The target is the bacterial ribonuclease VapC.

Target sequence: MIFIDTSAFLAIENRRDAYHKQALAYRDTILQSGLGLITTDYVLDESYTIIRLRAGHAVAVQFGEDIRASRIIQIEYMTSELLEEAWRIFKSFADKEFSFTDCTSFALMEYLHIDTAFTFDGHFSQYGKFIVRP

Starting binder sequence: MKKSSEEAREEFKEAFKEIKDFYDEHSFGGLAFLILYAGVLQGDPSEEEFERFEKRLDELEKSLDPEDREEFRRLYDRFLEAKRRLLR

The two are predicted to dock like this:
Amino acid sequence: MIFIDTSAFLAIENRRDAYHKQALAYRDTILQSGLGLITTDYVLDESYTIIRLRAGHAVAVQFGEDIRASRIIQIEYMTSELLEEAWRIFKSFADKEFSFTDCTSFALMEYLHIDTAFTFDGHFSQYGKFIVRP
Amino acid sequence: MKKSSEEAREEFKEAFKEIKDFYDEHSFGGLAFLILYAGVLQGDPSEEEFERFEKRLDELEKSLDPEDREEFRRLYDRFLEAKRRLLR
């Protein structure tokens, strides 16, 4: 399982994204290797909002329909326990600019022992516990 | 006269790759290929997966310049023929 965040979704969805070609190449690599993708409801909330603002309501709805129809994307919903752990992470890194959504992602990845993130967000490297791809 | 299911799958994978590469170069919304591509790799794309993808291909066709539309129609016709053989 590979964790996928907002920056990767945006890069895949928008051909004008600076990382679009890299995102598509890694997407194809994951599919060819038979690996699945995992994300969170917090990442999807952020993604829907940004896609709607940048590309419009219809595109955001289509994105959500594609996620919901996918056989390879697993959505993990935040529990109270995971949110408390995300809060501990958020408090612990005063010197980093981690969003709370980043912290929920970090908490989930540690909880499920997921070591690799599909992301273009430098915060995943800065956290220091994960392999970042591409 | 019966073609092996492996041969039909290989022909479909090639037709799909060509139209996927065209779509990735010309369109917005690359996640749709992720959905159908997973079905292709597992050998059992669903009717719903095909319908979602084909809706996206229809929208792309409407947005293309005339010269690109001509090439796209060739790729799309090849894809539809390969789908027909796969789903028989």
């Amino acid at each position: 399982m590979i964790f996928i965040d907002t920056s990767a979704f945006l890069a895949i969805e928008n051909r004008r994204d600076a990382y679009h070609k890299q995102a598509l190449a890694y997407r194809d690599t994951i599919l060819q290797s038979g690996l699945g993708l995992i994300t969170t409801d917090y990442v999807l909330d952020e993604s829907y909002t940004i896609i709607r603002l940048r590309a419009g309501h219809a595109v955001a709805v289509q994105f959500g329909e594609d996620i919901r129809a996918s056989r390879i994307i697993q959505i993990e919903y935040m529990t109270s326990e995971l949110l408390e752990e995300a809060w501990r992470i958020f408090k612990s890194f005063a010197d980093k600019e981690f969003s709370f959504t980043d912290c929920t992602s970090f908490a989930l990845m540690e909880y499920l022992h997921i070591d690799t993130a599909f992301t273009f967000d430098g915060h995943f490297s800065q956290y220091g516990k994960f392999i970042v791809r591409p | 006269m019966k073609k092996s299911s492996e041969e039909a799958r290989e022909e479909f994978k090639e037709a799909f790759k060509e139209i996927k590469d065209f779509y990735d170069e010309h369109s917005f919304g690359g996640l749709a290929f992720l959905i159908l591509y997973a079905g292709v790799l597992q050998g059992d794309p669903s009717e719903e997966e095909f319908e979602r993808f084909e809706k996206r291909l229809d929208e792309l066709e409407k947005s293309l310049d005339p010269e690109d539309r001509e090439e796209f129609r060739r790729l799309y016709d090849r894809f539809l023929e390969a789908k027909r053989r796969l789903l028989r």

All structures and binding outcomes here are computed, not measured.

## Step 1: Lys55

Changing the binder's lysine 55 to arginine is computed to be about neutral. Neither side chain, on helix 3, makes steady contact with the target. The starting design remains the baseline.

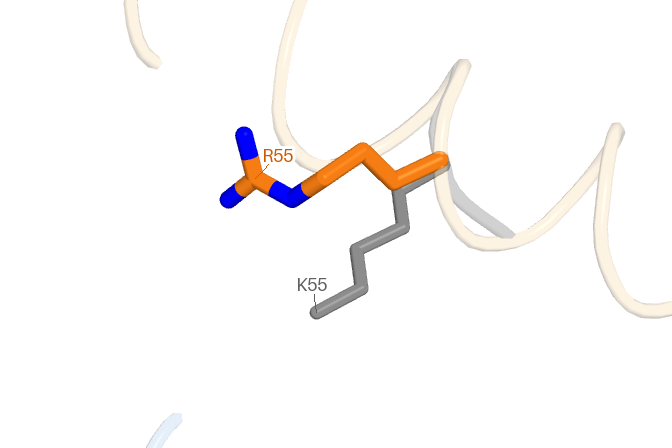
Lysine 55 to arginine, with no target residue near enough to draw; close-ups show old side chains gray, new ones orange and target residues blue. These views use one predicted model apiece and draw its polar contacts as dashes; only those that persist from model to model count as bonds in the text.

## Step 2: Gly30, Phe33, Ile35, Tyr37

Together, glycine 30 to tryptophan, phenylalanine 33 to aspartate, isoleucine 35 to valine and tyrosine 37 to serine are expected to hurt. The binder can no longer be placed reliably. In the baseline, its Gly30 backbone hydrogen-bonds to target Arg27, and its Tyr37 lies against target Asp28 and Leu31. Crowding the loop or removing that ring could each be responsible.

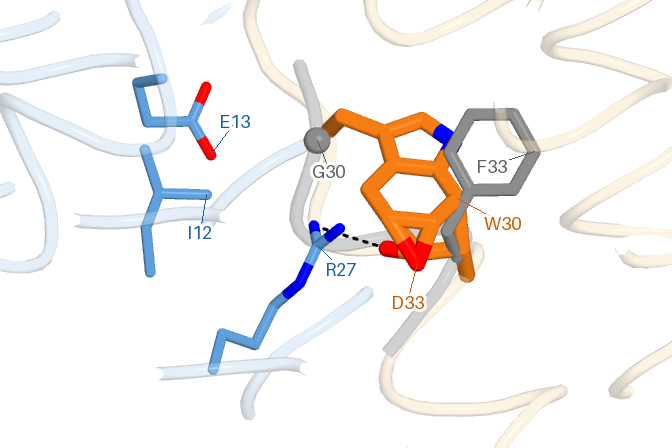
Glycine 30 to tryptophan and phenylalanine 33 to aspartate, with target Ile12, Glu13 and Arg27.

## Step 3: Phe28, Gly29, Leu34, Ala38

Phenylalanine 28 to tyrosine, glycine 29 to leucine, leucine 34 to lysine and alanine 38 to valine are computed to be strongly unfavorable as a set. No dependable complex emerges. The binder's Gly29 normally pairs backbones with target Glu13, and its Leu34 nestles against target Arg27, Leu31 and Ile72. A bulkier loop and a charge in this largely nonpolar patch are both plausible causes.

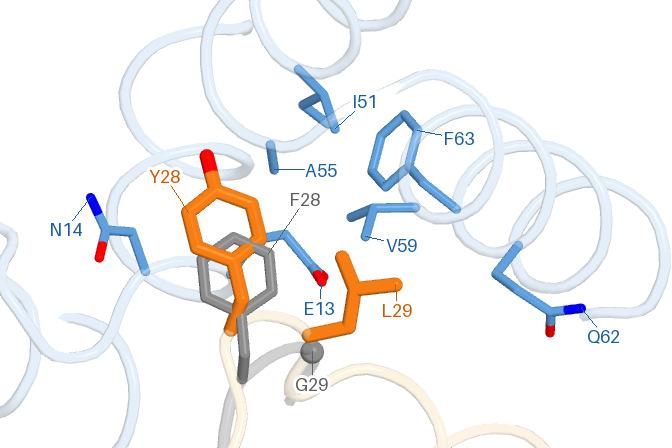
Phenylalanine 28 to tyrosine and glycine 29 to leucine, with target residues including Glu13, Asn14 and Phe63.

## Step 4: Leu31, Gly39, Pro45, Glu49

Combining leucine 31 to lysine, glycine 39 to glutamate, proline 45 to tryptophan and glutamate 49 to glutamine is expected to hurt. On helix 2, Lys31 meets target Ile12 but gives up the leucine's contacts with Phe63, Asp66 and Ile67. Gln49 cannot keep the salt bridge to target Arg71. These losses may outweigh a new hydrogen bond from Glu39 to that arginine's backbone.

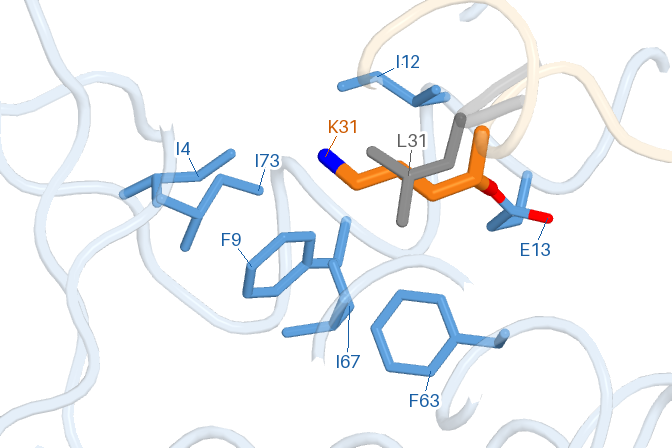
Leucine 31 to lysine, with target residues including Ile12, Phe63 and Ile67.

## Step 5: Arg56

Arginine 56 to glutamate is computed to be unfavorable. The arginine, on helix 3, rests against target Gln62 and forms a salt bridge with Asp66. With glutamate the binding mode becomes uncertain, probably because attraction to Asp66 turns into repulsion.

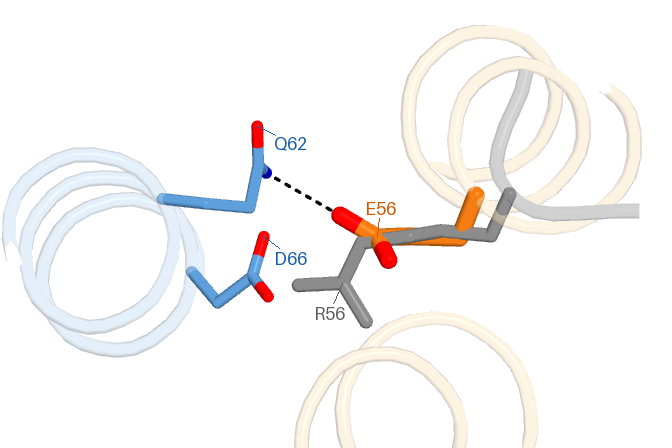
Arginine 56 to glutamate, with target Gln62 and Asp66.

## Step 6: Phe28

Phenylalanine 28 to aspartate is expected to help. In the loop after helix 1, the ring merely leans on target Asn14. The aspartate lies against target Arg15 and hydrogen-bonds to its backbone, while the binder's Glu25 backbone gains a bond to the same residue. A small acid seems better suited to this polar, positively charged spot. This design becomes the baseline.

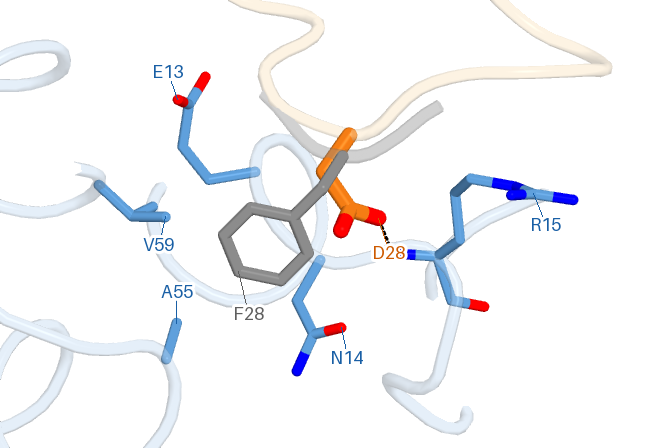
Phenylalanine 28 to aspartate, with target residues including Asn14 and Arg15.

## Step 7: Gly30, Glu49, Arg52

Glycine 30 to aspartate, glutamate 49 to methionine and arginine 52 to lysine are together expected to hurt badly. The model finds no convincing placement. Gly30 had backbone bonds to target Glu13 and Arg27, while Glu49 and Arg52 formed salt bridges with target Arg71 and Glu65, respectively. Putting an acid beside Glu13 and removing one from Arg71 may both contribute.

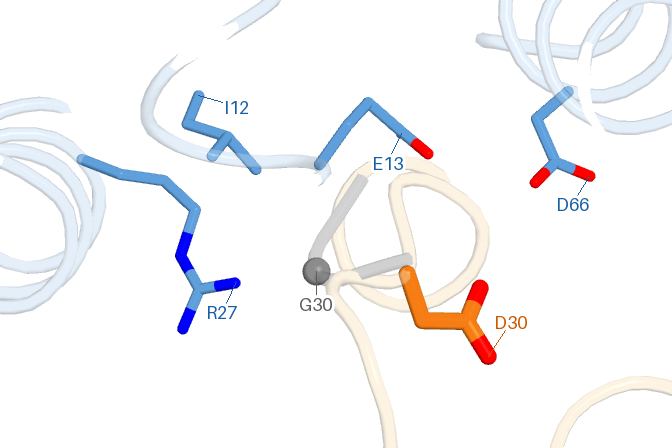
Glycine 30 to aspartate, with target Ile12, Glu13, Arg27 and Asp66.

## Step 8: Glu25, Leu31, Pro45

The combination of glutamate 25 to isoleucine, leucine 31 to arginine and proline 45 to leucine is computed to be unfavorable. Arg31 leaves the leucine's nonpolar partners, target Phe63, Ile67 and Ile73, for Ile12 and His20, approaching the like charge of Arg15. The binder shifts, and its residues 28 to 30 lose hydrogen bonds. The other replacements keep their contacts, so position 31 is the likeliest cause.

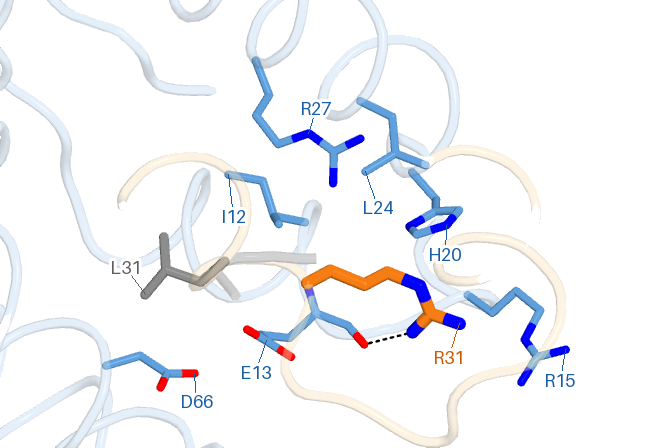
Leucine 31 to arginine, with target residues including Ile12, Arg15 and His20.

## Step 9: Ser27, Ile35, Ser46, Asp77

Serine 27 to alanine, isoleucine 35 to valine, serine 46 to threonine and aspartate 77 to arginine are jointly computed to be favorable. On helix 2, Val35 sits against target Ala69 and Ser70, where the isoleucine touched Asp66. The other three make little or no contact, and no single replacement can be credited. All four enter the baseline.

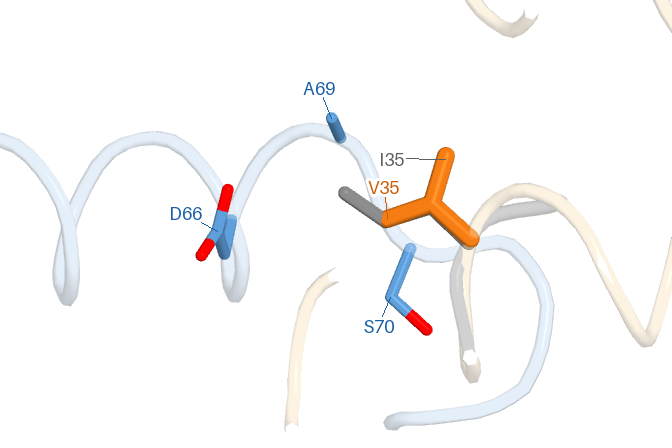
Isoleucine 35 to valine, with target Asp66, Ala69 and Ser70.

## Step 10: Gly39

Glycine 39 to leucine is expected to hurt. The glycine on helix 2 only grazes target Arg71, whereas the leucine presses against it. A few contacts appear elsewhere, but the binder's Val35 loses target Ala69. Extra bulk may disturb how the helix sits, though the contacts do not settle this.

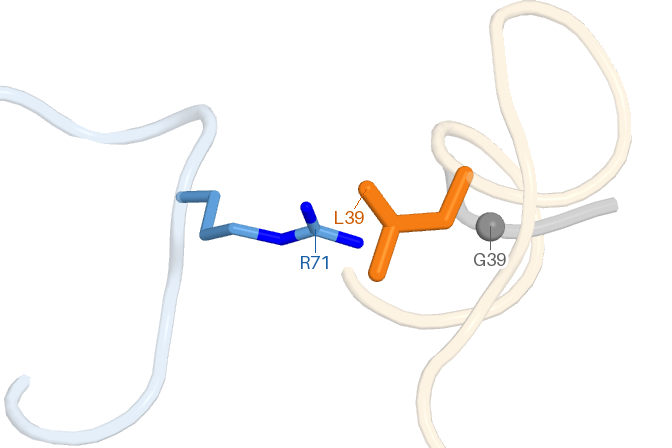
Glycine 39 to leucine, with target Arg71.

## Step 11: Arg56

Replacing arginine 56 with glutamine is computed to be unfavorable. Glutamine still touches target Gln62, but the salt bridge to Asp66 disappears. This suggests that the positive charge matters, beyond simply avoiding an acid.

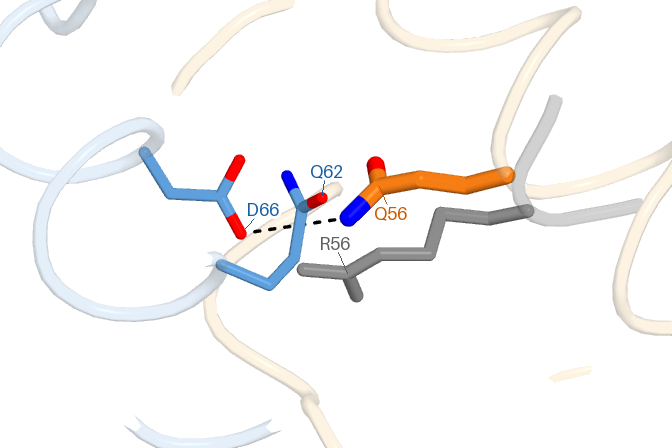
Arginine 56 to glutamine, with target Gln62 and Asp66.

## Step 12: Tyr37

Tyrosine 37 to phenylalanine is expected to hurt. Both rings, on helix 2, lie against target Leu31, so the contacts offer no explanation. The missing hydroxyl may matter, since the tyrosine hydrogen-bonds to target Gln32 in the starting model.

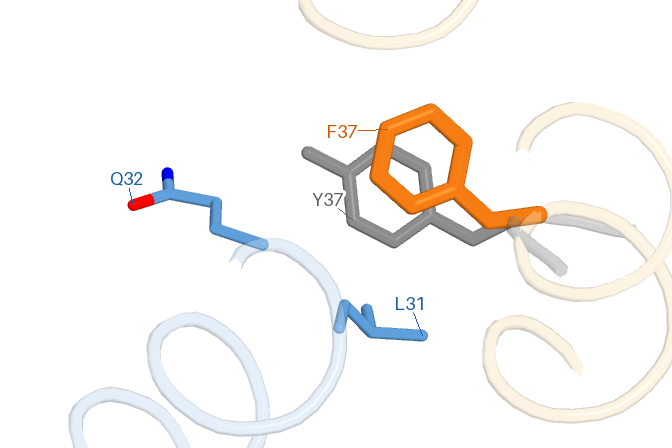
Tyrosine 37 to phenylalanine, with target Leu31 and Gln32.

## Step 13: Ala32, Ala38, Glu49, Arg52

Four replacements, alanine 32, alanine 38, glutamate 49 and arginine 52 each to leucine, are computed to be unfavorable together. Leu32 reaches target Asp66, and Leu38 adds target Leu31 and Gly34 to its contact with Ile72. However, Leu49 loses the salt bridge to target Arg71, and Leu52 trades target Ala69 for Glu65. Nonpolar bulk appears a poor substitute for charge pairing here.

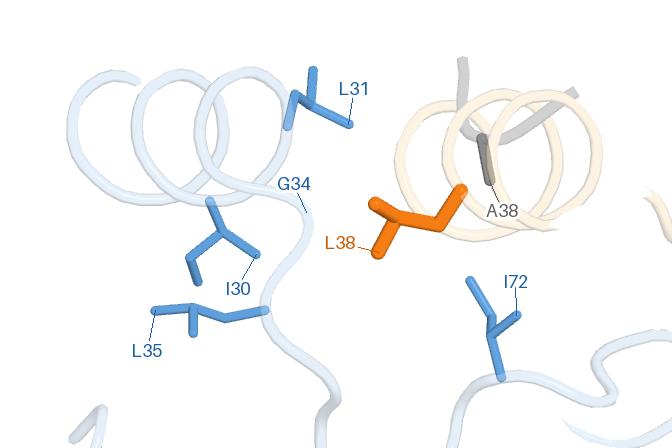
Alanine 38 to leucine, with target residues including Leu31, Gly34 and Ile72.

## Step 14: Arg56

Arginine 56 to histidine is expected to hurt. Histidine hydrogen-bonds to target Gln62 and Asp66, but it is shorter and mostly uncharged, and forms no salt bridge. As with glutamate and glutamine, losing the positive charge opposite Asp66 is the probable cost.

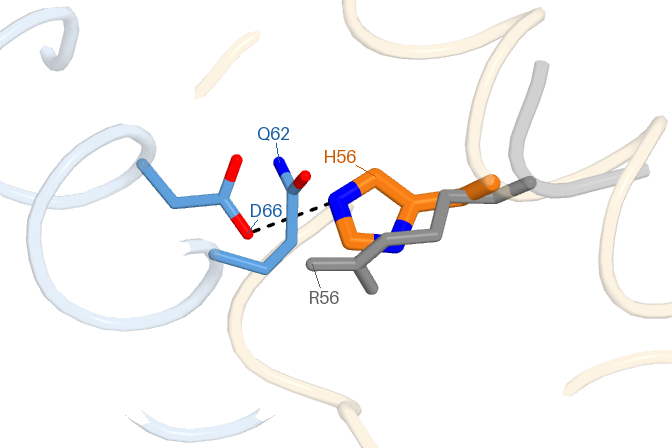
Arginine 56 to histidine, with target Gln62 and Asp66.

## Step 15: Asp24, His26, Asp28, Arg52

Aspartate 24 to asparagine, histidine 26 to glutamate, aspartate 28 to alanine and arginine 52 to aspartate are computed to be very unfavorable in combination. The binder's position on the target is left unresolved. Its Asp24 and Asp28 had formed salt bridges with target Arg27 and Arg15, respectively. Removing both, while introducing an acid near target Glu65, may undo too much charge pairing.

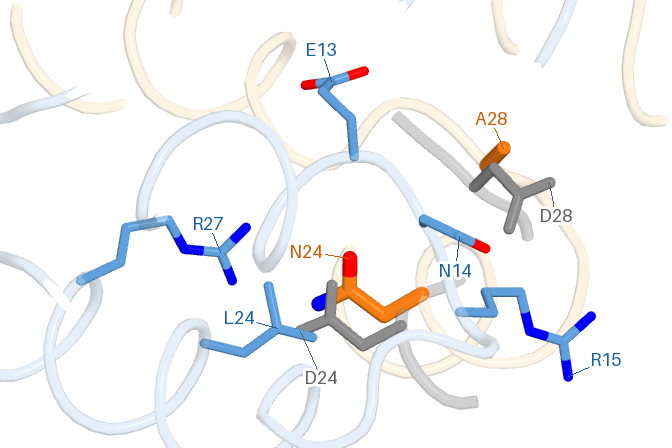
Aspartate 24 to asparagine and aspartate 28 to alanine, with target residues including Arg15, Leu24 and Arg27.

## Step 16: Val35, Asp44, Glu49

Valine 35 to glutamine, aspartate 44 to glutamate and glutamate 49 to aspartate are expected to help as a group. Gln35 keeps contact with target Ala69 and Ser70 and adds hydrogen bonds to Ser70 and Arg71. Asp49 preserves the salt bridge to Arg71, while Glu44 has no steady partner. An amide plausibly suits this polar edge, though its effect is not isolated. The baseline takes all three.

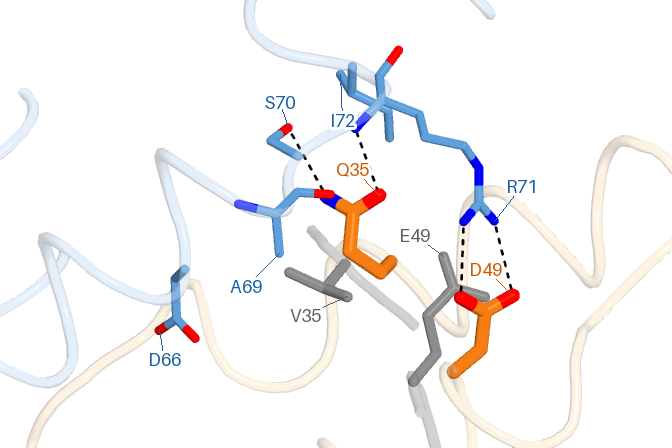
Valine 35 to glutamine and glutamate 49 to aspartate, with target residues including Ala69, Ser70 and Arg71.

## Step 17: Leu80

Leucine 80 to arginine is computed to be favorable. Neither side chain, on helix 4, has a steady target contact, so any benefit is presumably indirect. Elsewhere, the binder's Gln42 and Glu59 gain hydrogen bonds to target Arg71 and Gln62, respectively, and its Tyr37 meets target Ile72 as its Leu34 loses that contact. The replacement is kept.

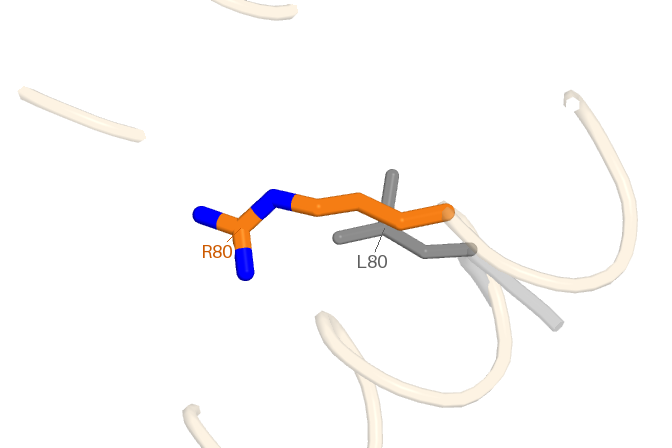
Leucine 80 to arginine, with no target residue near enough to draw.

## What the predictions favor

The best design carries the replacements from steps 6, 9, 16 and 17. It is predicted to bind far better than the starting design, with a confidently modelled interface.

Final binder sequence: MKKSSEEAREEFKEAFKEIKDFYDEHADGGLAFLQLYAGVLQGEPTEEDFERFEKRLDELEKSLDPEDREEFRRLYRRFREAKRRLLR

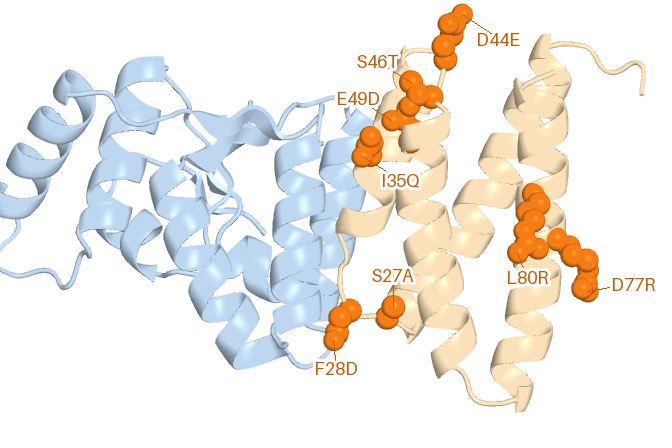
The final complex, with the target pale blue, the binder pale orange and side chains that differ from the start as orange spheres.

The predictions favor a nonpolar core edged with complementary charges. The binder's Leu31 sits among target Phe9, Ile12, Phe63 and Ile73, while its Phe33, Leu34, Tyr37 and Ala38 cover the patch around target Leu31, Ile72 and Ile73. Its Gly29 and Gly30 bring the loop backbone close enough to hydrogen-bond with target Ile12, Glu13 and Arg27.

Around that core, the models favor binder acids at 24, 28 and 49, facing target Arg27, Arg15 and Arg71, respectively, and arginines at 52 and 56, facing target Glu65 and Asp66. Single replacements give the clearest support for the binder's Asp28, Tyr37, Gly39, Arg56 and, away from the interface, Arg80.

The predictions argue against losing the charge at binder position 56, removing the hydroxyl at 37 or enlarging 39. Less certainly, because these were tested only in groups, they discourage side chains at 29 and 30, positive charges at 31 and 34, and neutral residues at 49.